The binder covers a surface of the HPI-like protease inhibitor from Punica granatum where a helix lies beside the edge of a β-strand, with loops on either side. The helix offers small and nonpolar residues for packing, and the strand offers backbone groups for hydrogen bonding.

Target sequence: MASIDNPGKSSWPELVGKNGGVAAATIIRENPNVFVEIIPPSVTMITSDYGFNRVRVFVDDCCVVTRVPTIG

Starting minibinder, 82 residues: QDEFEYPYPHDPSNLSEIIIRIFEGFVDEMLKDDPKQAKYFKKLIKKDPRAFFREFRKYMKEQGMPLGMRIKPDDGFIIRRQ

In silico complex, binder last:
Amino acid sequence: MASIDNPGKSSWPELVGKNGGVAAATIIRENPNVFVEIIPPSVTMITSDYGFNRVRVFVDDCCVVTRVPTIG
Amino acid sequence: QDEFEYPYPHDPSNLSEIIIRIFEGFVDEMLKDDPKQAKYFKKLIKKDPRAFFREFRKYMKEQGMPLGMRIKPDDGFIIRRQ
């Protein structure tokens, strides 16, 4: 029985400030149907499409999550 | 079978520090119930990154743990293959 947050959860505001790898593991555990795409600061171009099973996790040079991870 | 999204186009001995730190955190969280195993993999990624990606993928598959993470290349421009 997962927390109620898992059904319909589409964003993880609590992961801002955490290590990006920790965040990815947390997201995958809470929603095993998504995959995580880590976006390092050197990546300046990403597609504008919508991915209903994708969570992009943006990190800084210290591998710290800088934006709320969100399905899309 | 040992196909894993490679790190930014370095040989295994030149793995990006960002990639190392991401995988260290991933290992710690995924294997938080087995800190001895987590410690082994964290040492391995620094010592022999090619072996890490091979062994960690096998370990996760054997444990039935999800492998749903990949890291985009370090730059958004032309990617050099190593």

All structures and binding effects here are computed and would need testing by experiment. Each variant is compared with the parent sequence, the best design up to that point.

## Variant 1: G25H

G25, in the binder's first helix, only grazes target N19, G21 and V22. Histidine here is predicted to strengthen binding. It packs against target N19 and hydrogen-bonds to it, probably using space that glycine leaves empty. The pose also shifts: binder M30 reaches target I28, and binder F77 pairs with the backbone of target I38. G25H joins the parent sequence.

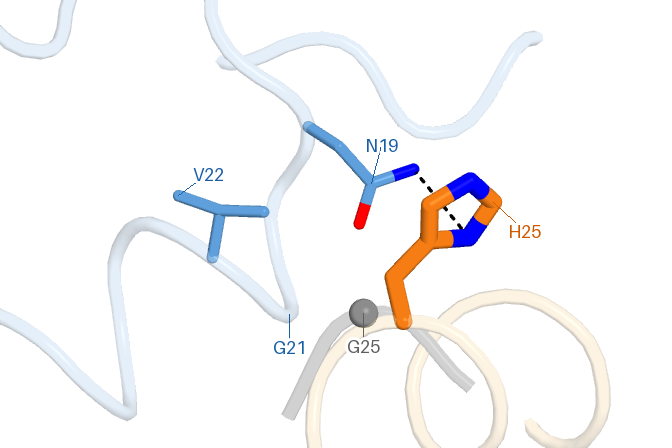
G25H, with the old residue in gray, the new side chain in orange and target N19, G21 and V22 in blue. Only one of the repeated predictions is pictured each time, with dashes for its possible hydrogen bonds; the discussion ignores those that don't recur across predictions.

## Variant 2: R21M

Binder R21 lies against target C62 and C63 and hydrogen-bonds to the C62 backbone. With methionine, predicted binding is essentially unchanged. M21 keeps the C63 contact, so the arginine's hydrogen bond seems dispensable, though a new one from binder D74 to target S42 may compensate.

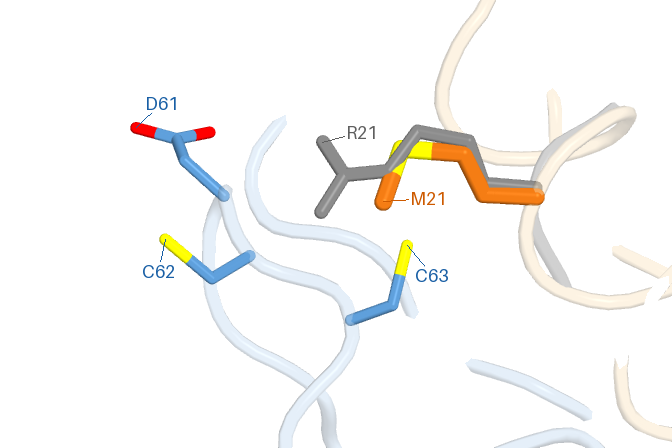
R21M beside target D61, C62 and C63.

## Variant 3: F26Y and I78Y

Binder F26 covers G21, A24, A25 and I28 on the target helix, while I78, in the binder's second strand, touches target F35 and E37. The double tyrosine variant ranks far worse. Y26 keeps its partners, but Y78 has no stable contact and binder F77 loses its backbone pairing as the pose shifts. Either change could be responsible.

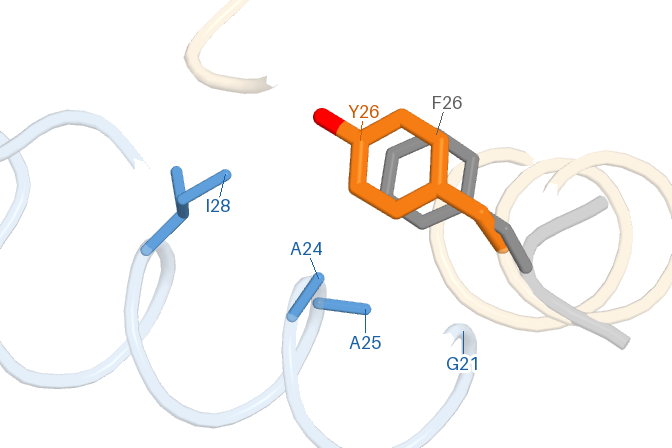
F26Y with target G21, A24, A25 and I28.

## Variant 4: H25Q

Glutamine replaces the binder histidine that hydrogen-bonds to target N19. The variant ranks about level with the parent sequence. Q25 rests against target N19 and G21 and bonds to the backbone of G20 and G21, suggesting that another polar side chain can serve here. H25 stays.

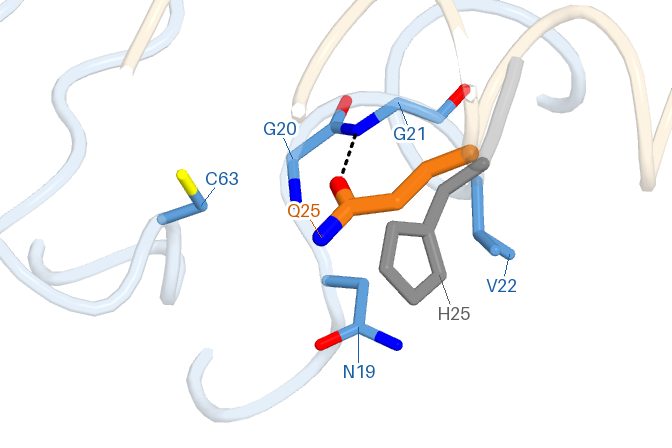
H25Q near target N19, G20, G21 and V22.

## Variant 5: R80Q

Binder R80 leans on target F35. Changing it to glutamine leaves predicted binding much the same. Q80 meets the same ring, so this contact probably needs no positive charge.

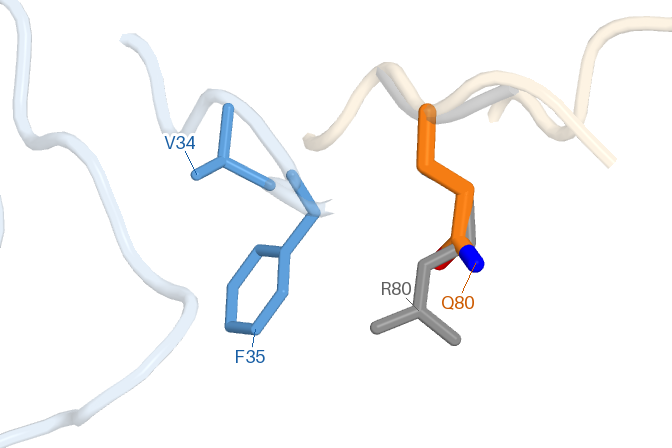
R80Q beside target V34 and F35.

## Variant 6: R21V and F26H

These changes replace binder R21, which contacts target C62 and C63, and binder F26, which covers the target helix. The result is far inferior by the score. No reliable pose emerges, so contacts cannot explain the loss.

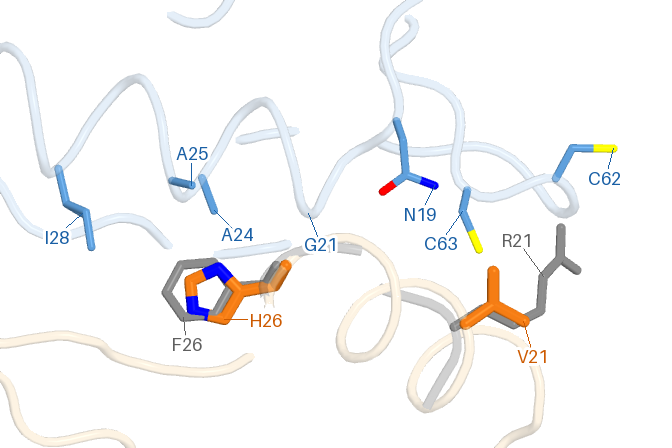
R21V and F26H laid onto the parent's pose, with target G21, A24, A25, I28, C62 and C63.

## Variant 7: I19W and M30I

Binder I19 has no lasting target contact, while binder M30 touches target A25 and I28. With tryptophan and isoleucine, predicted binding holds about steady. I30 keeps methionine's partners, and W19 reaches target I38 and P40. Added nonpolar contact does not necessarily bring a better rank.

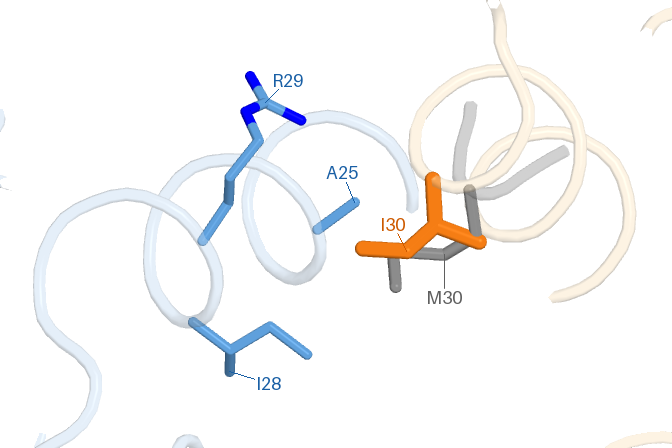
M30I with target A25, I28 and R29.

## Variant 8: I19F and I78R

Phenylalanine replaces the unengaged binder I19, and arginine replaces binder I78, which rests on target F35 and E37. Predicted binding is greatly reduced. F19 reaches target I38 and P40, but R78 only brushes target M45, and binder F77 loses its backbone pairing in a shifted pose. Since Variant 7 tolerates a large ring at position 19, lost packing at 78 is the likelier cause, though it is not isolated.

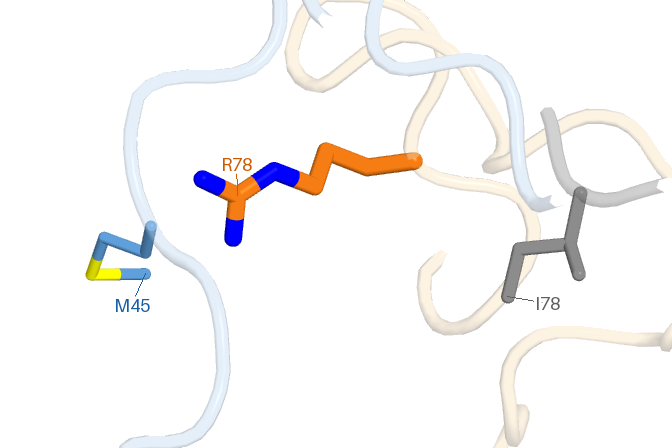
I78R near target M45, with the parent binder laid onto the new pose.

## Variant 9: F26Y and E29H

Binder F26 sits on the target helix, and binder E29 touches target V22 and A25 and forms a salt bridge with R29. Changing both is predicted to weaken binding sharply. Y26 loses target I28, and H29 trades the salt bridge for a hydrogen bond. Both losses may contribute.

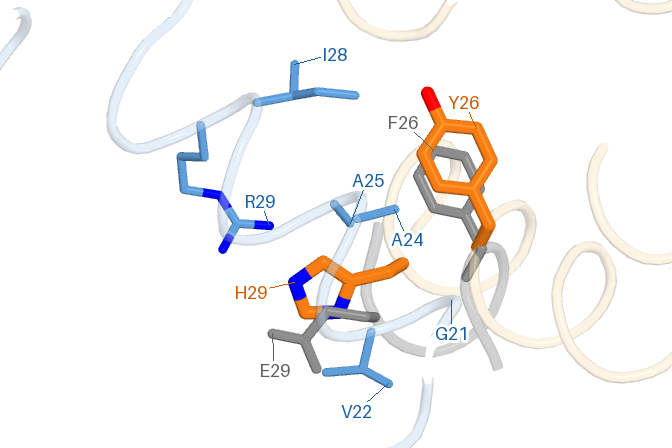
F26Y and E29H with target G21, V22, A24, A25, I28 and R29.

## Variant 10: F26N

A small polar amide replaces the binder ring that spans target G21, A24, A25 and I28. This variant ranks far worse. N26 hydrogen-bonds to the G21 backbone, but the packing disappears and the pose shifts. A hydrogen bond apparently cannot replace broad nonpolar cover.

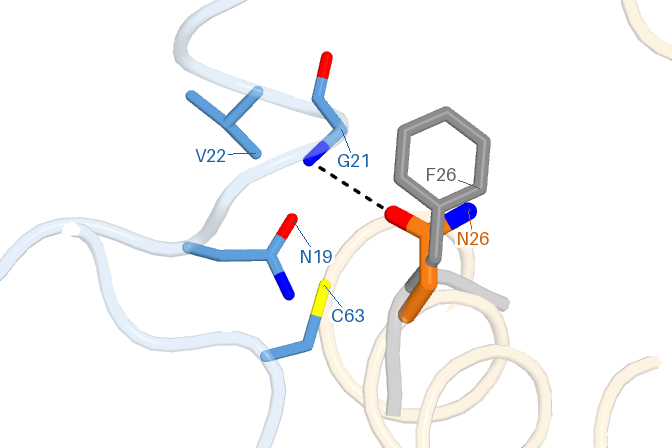
F26N near target N19, G21, V22 and C63, with the parent binder laid onto the new pose.

## Variant 11: L67A and R81K

Binder L67 only skims target I28, whereas binder R81 packs against target I28 and P32 and hydrogen-bonds to the backbone of I28 and R29. The pair of changes is far inferior by the score. Neither new residue holds a contact, and the pose shifts. Lysine may fail to reproduce arginine's bonding at the end of the target helix, although L67A could also matter.

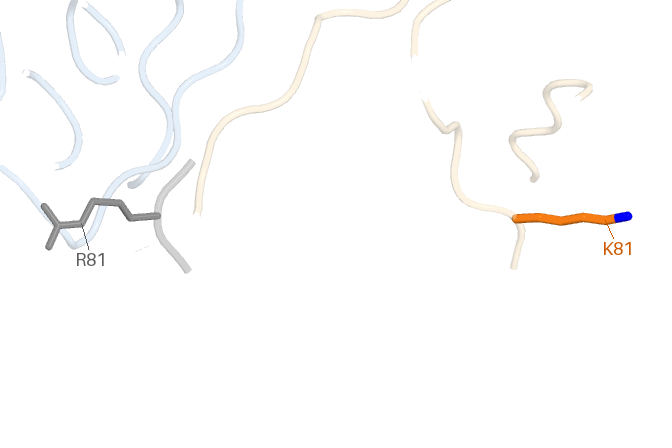
R81K, with the parent binder laid onto the new pose and no target residue near enough to draw.

## Variant 12: I22H

Binder I22 contacts target V59 and C63. Histidine makes little difference to predicted binding. Its ring settles against target G20, I38 and C63, perhaps offsetting the contact that binder I18 loses with C63.

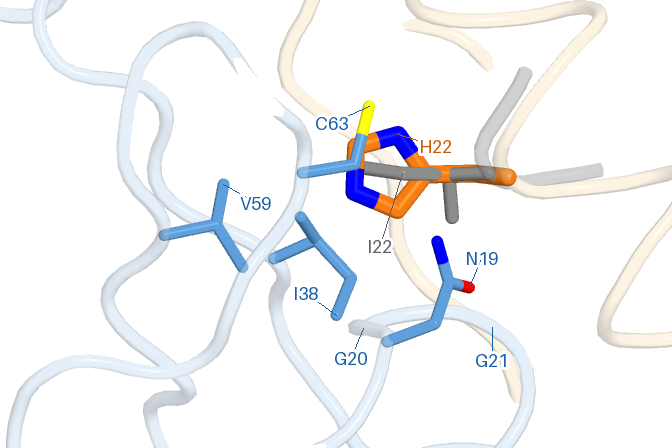
I22H among target G20, I38, V59 and C63.

## Variant 13: H25S and I79G

Binder H25 bonds to target N19, and binder I79 pairs backbone to backbone with target V36. With serine and glycine, predicted binding is reduced. S25 keeps the hydrogen bond without the packing, while G79 loses its pairing as the pose shifts. Glycine's flexibility may loosen the strand, but the two effects are not separated.

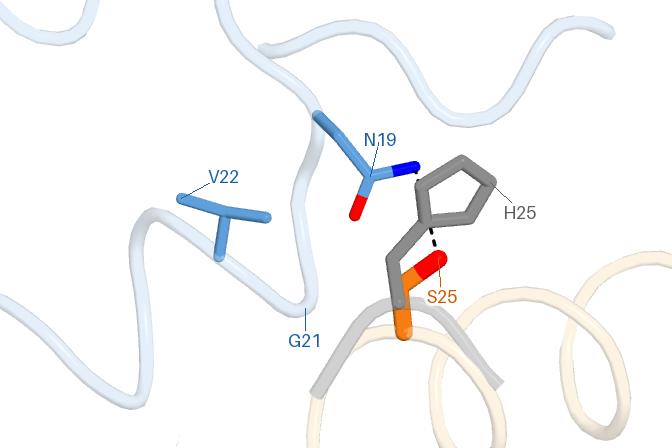
H25S beside target N19, G21 and V22.

## Variant 14: I18Y and I79T

Binder I18 touches target P41 and C63, and binder I79 pairs with target V36. The combination ranks far worse. Y18 finds target P40, D61, C63 and the D60 backbone, but binder T79 and F77 lose their pairing, and binder G68 takes over target V36. The shifted strand arrangement may outweigh the new loop contacts.

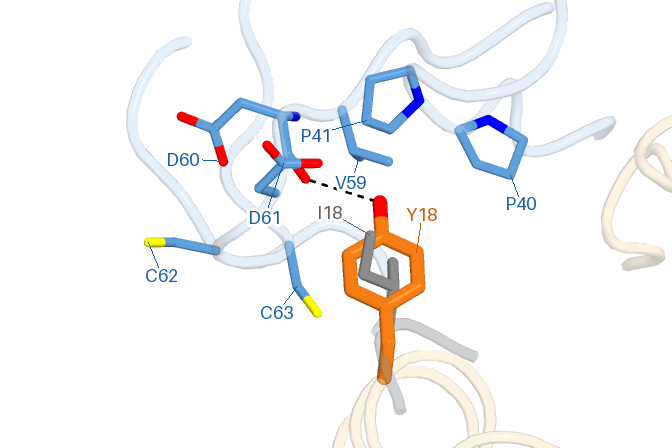
I18Y with target P40, P41, D60, D61 and C63.

## Variant 15: F26H

Histidine alone now replaces binder F26 over target G21, A24, A25 and I28. The change is predicted to weaken binding greatly. H26 retains only G21, and the pose moves. Its smaller, more polar ring seems poorly matched to this nonpolar patch.

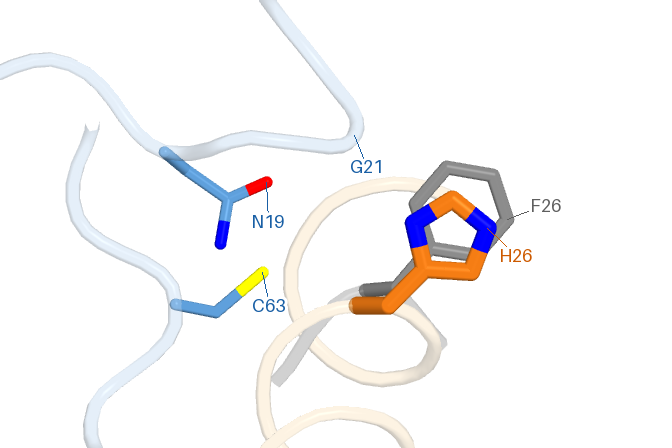
F26H near target N19, G21 and C63, with the parent binder laid onto the new pose.

## Variant 16: I78F

Binder I78, lying on target F35 and E37, becomes phenylalanine. The rank is about the same. F78 keeps both partners, which suggests room for a larger nonpolar side chain but no advantage to it.

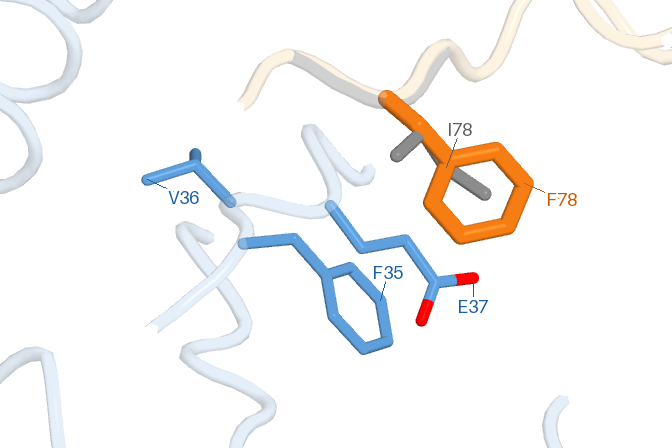
I78F beside target F35, V36 and E37.

## Variant 17: F26Y

This change adds just a hydroxyl to the binder ring covering target G21, A24, A25 and I28. By the score, it is far inferior. Binder Y26 and M30 both lose target I28, and binder R81 loses its bond to target R29. The hydroxyl is probably hard to accommodate here, and F26Y alone could account for the outcomes of Variants 3 and 9.

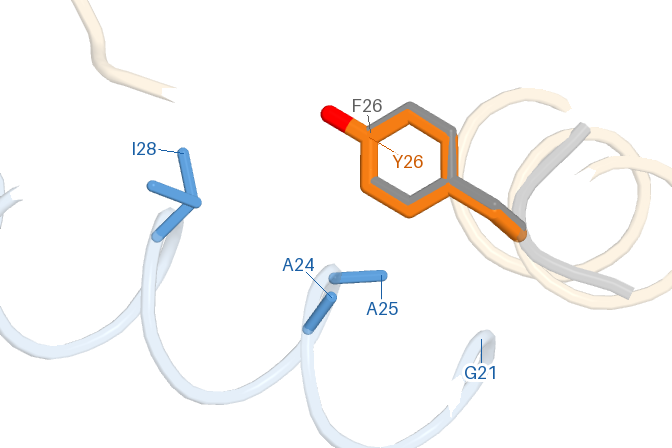
F26Y facing target G21, A24, A25 and I28.

## Variant 18: G76T and F77M

Binder G76 lightly brushes target I38, P40 and V43, while binder F77 packs against I38 and pairs with its backbone. With threonine and methionine, predicted binding is improved. T76 meets target E37, M77 preserves both I38 interactions, and binder I22 regains target G20 and I38, although binder K72 and I78 lose E37. Threonine's preference for strands may help, but neither change is tested alone. Both are carried forward.

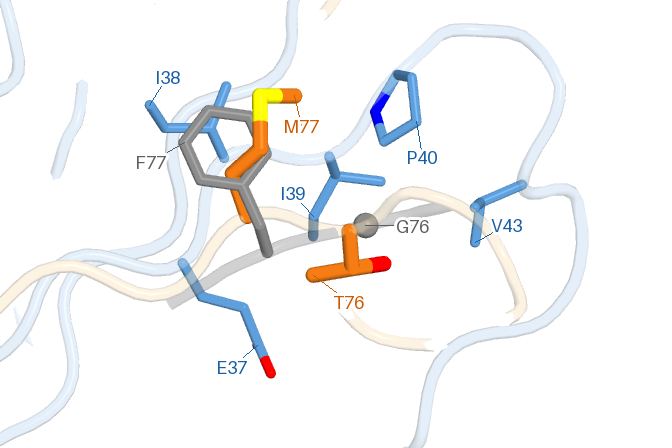
G76T and F77M with target E37, I38, I39, P40 and V43.

## What the predictions favor

The best design combines G25H, G76T and F77M. It ranks far better than the start, and its interface is modelled with confidence.

Final sequence: QDEFEYPYPHDPSNLSEIIIRIFEHFVDEMLKDDPKQAKYFKKLIKKDPRAFFREFRKYMKEQGMPLGMRIKPDDTMIIRRQ

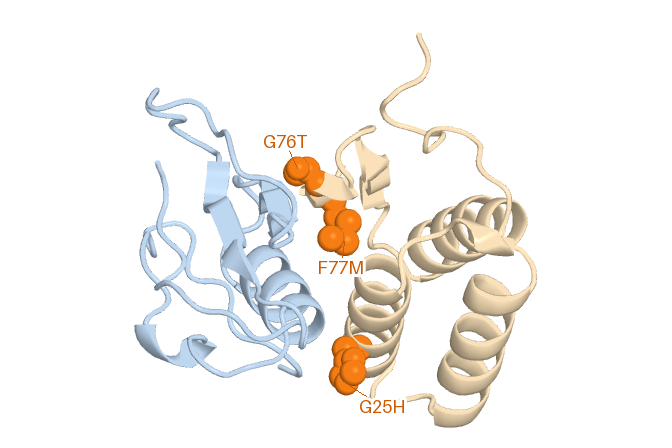
The final complex, with the target in pale blue, the binder in pale orange and the side chains from G25H, G76T and F77M as orange spheres.

Against the target helix, the predictions favor phenylalanine at binder position 26, flanked by nonpolar methionine or isoleucine at 30 and a hydrogen-bonding histidine or glutamine at 25. Binder E29, which pairs with target R29, and binder R81, which meets the helix end, are worth keeping, though neither is changed alone. Binder positions 21, 22 and 80 allow some variation.

Along the target strand, the predictions favor backbone pairing from binder positions 77 and 79 to target I38 and V36, with T76 and M77 together, isoleucine or phenylalanine at 78, and isoleucine at 79. Paired changes caution against tyrosine or arginine at 78 and glycine or threonine at 79. The clearest thing to avoid is a polar group at binder position 26, even a single added hydroxyl.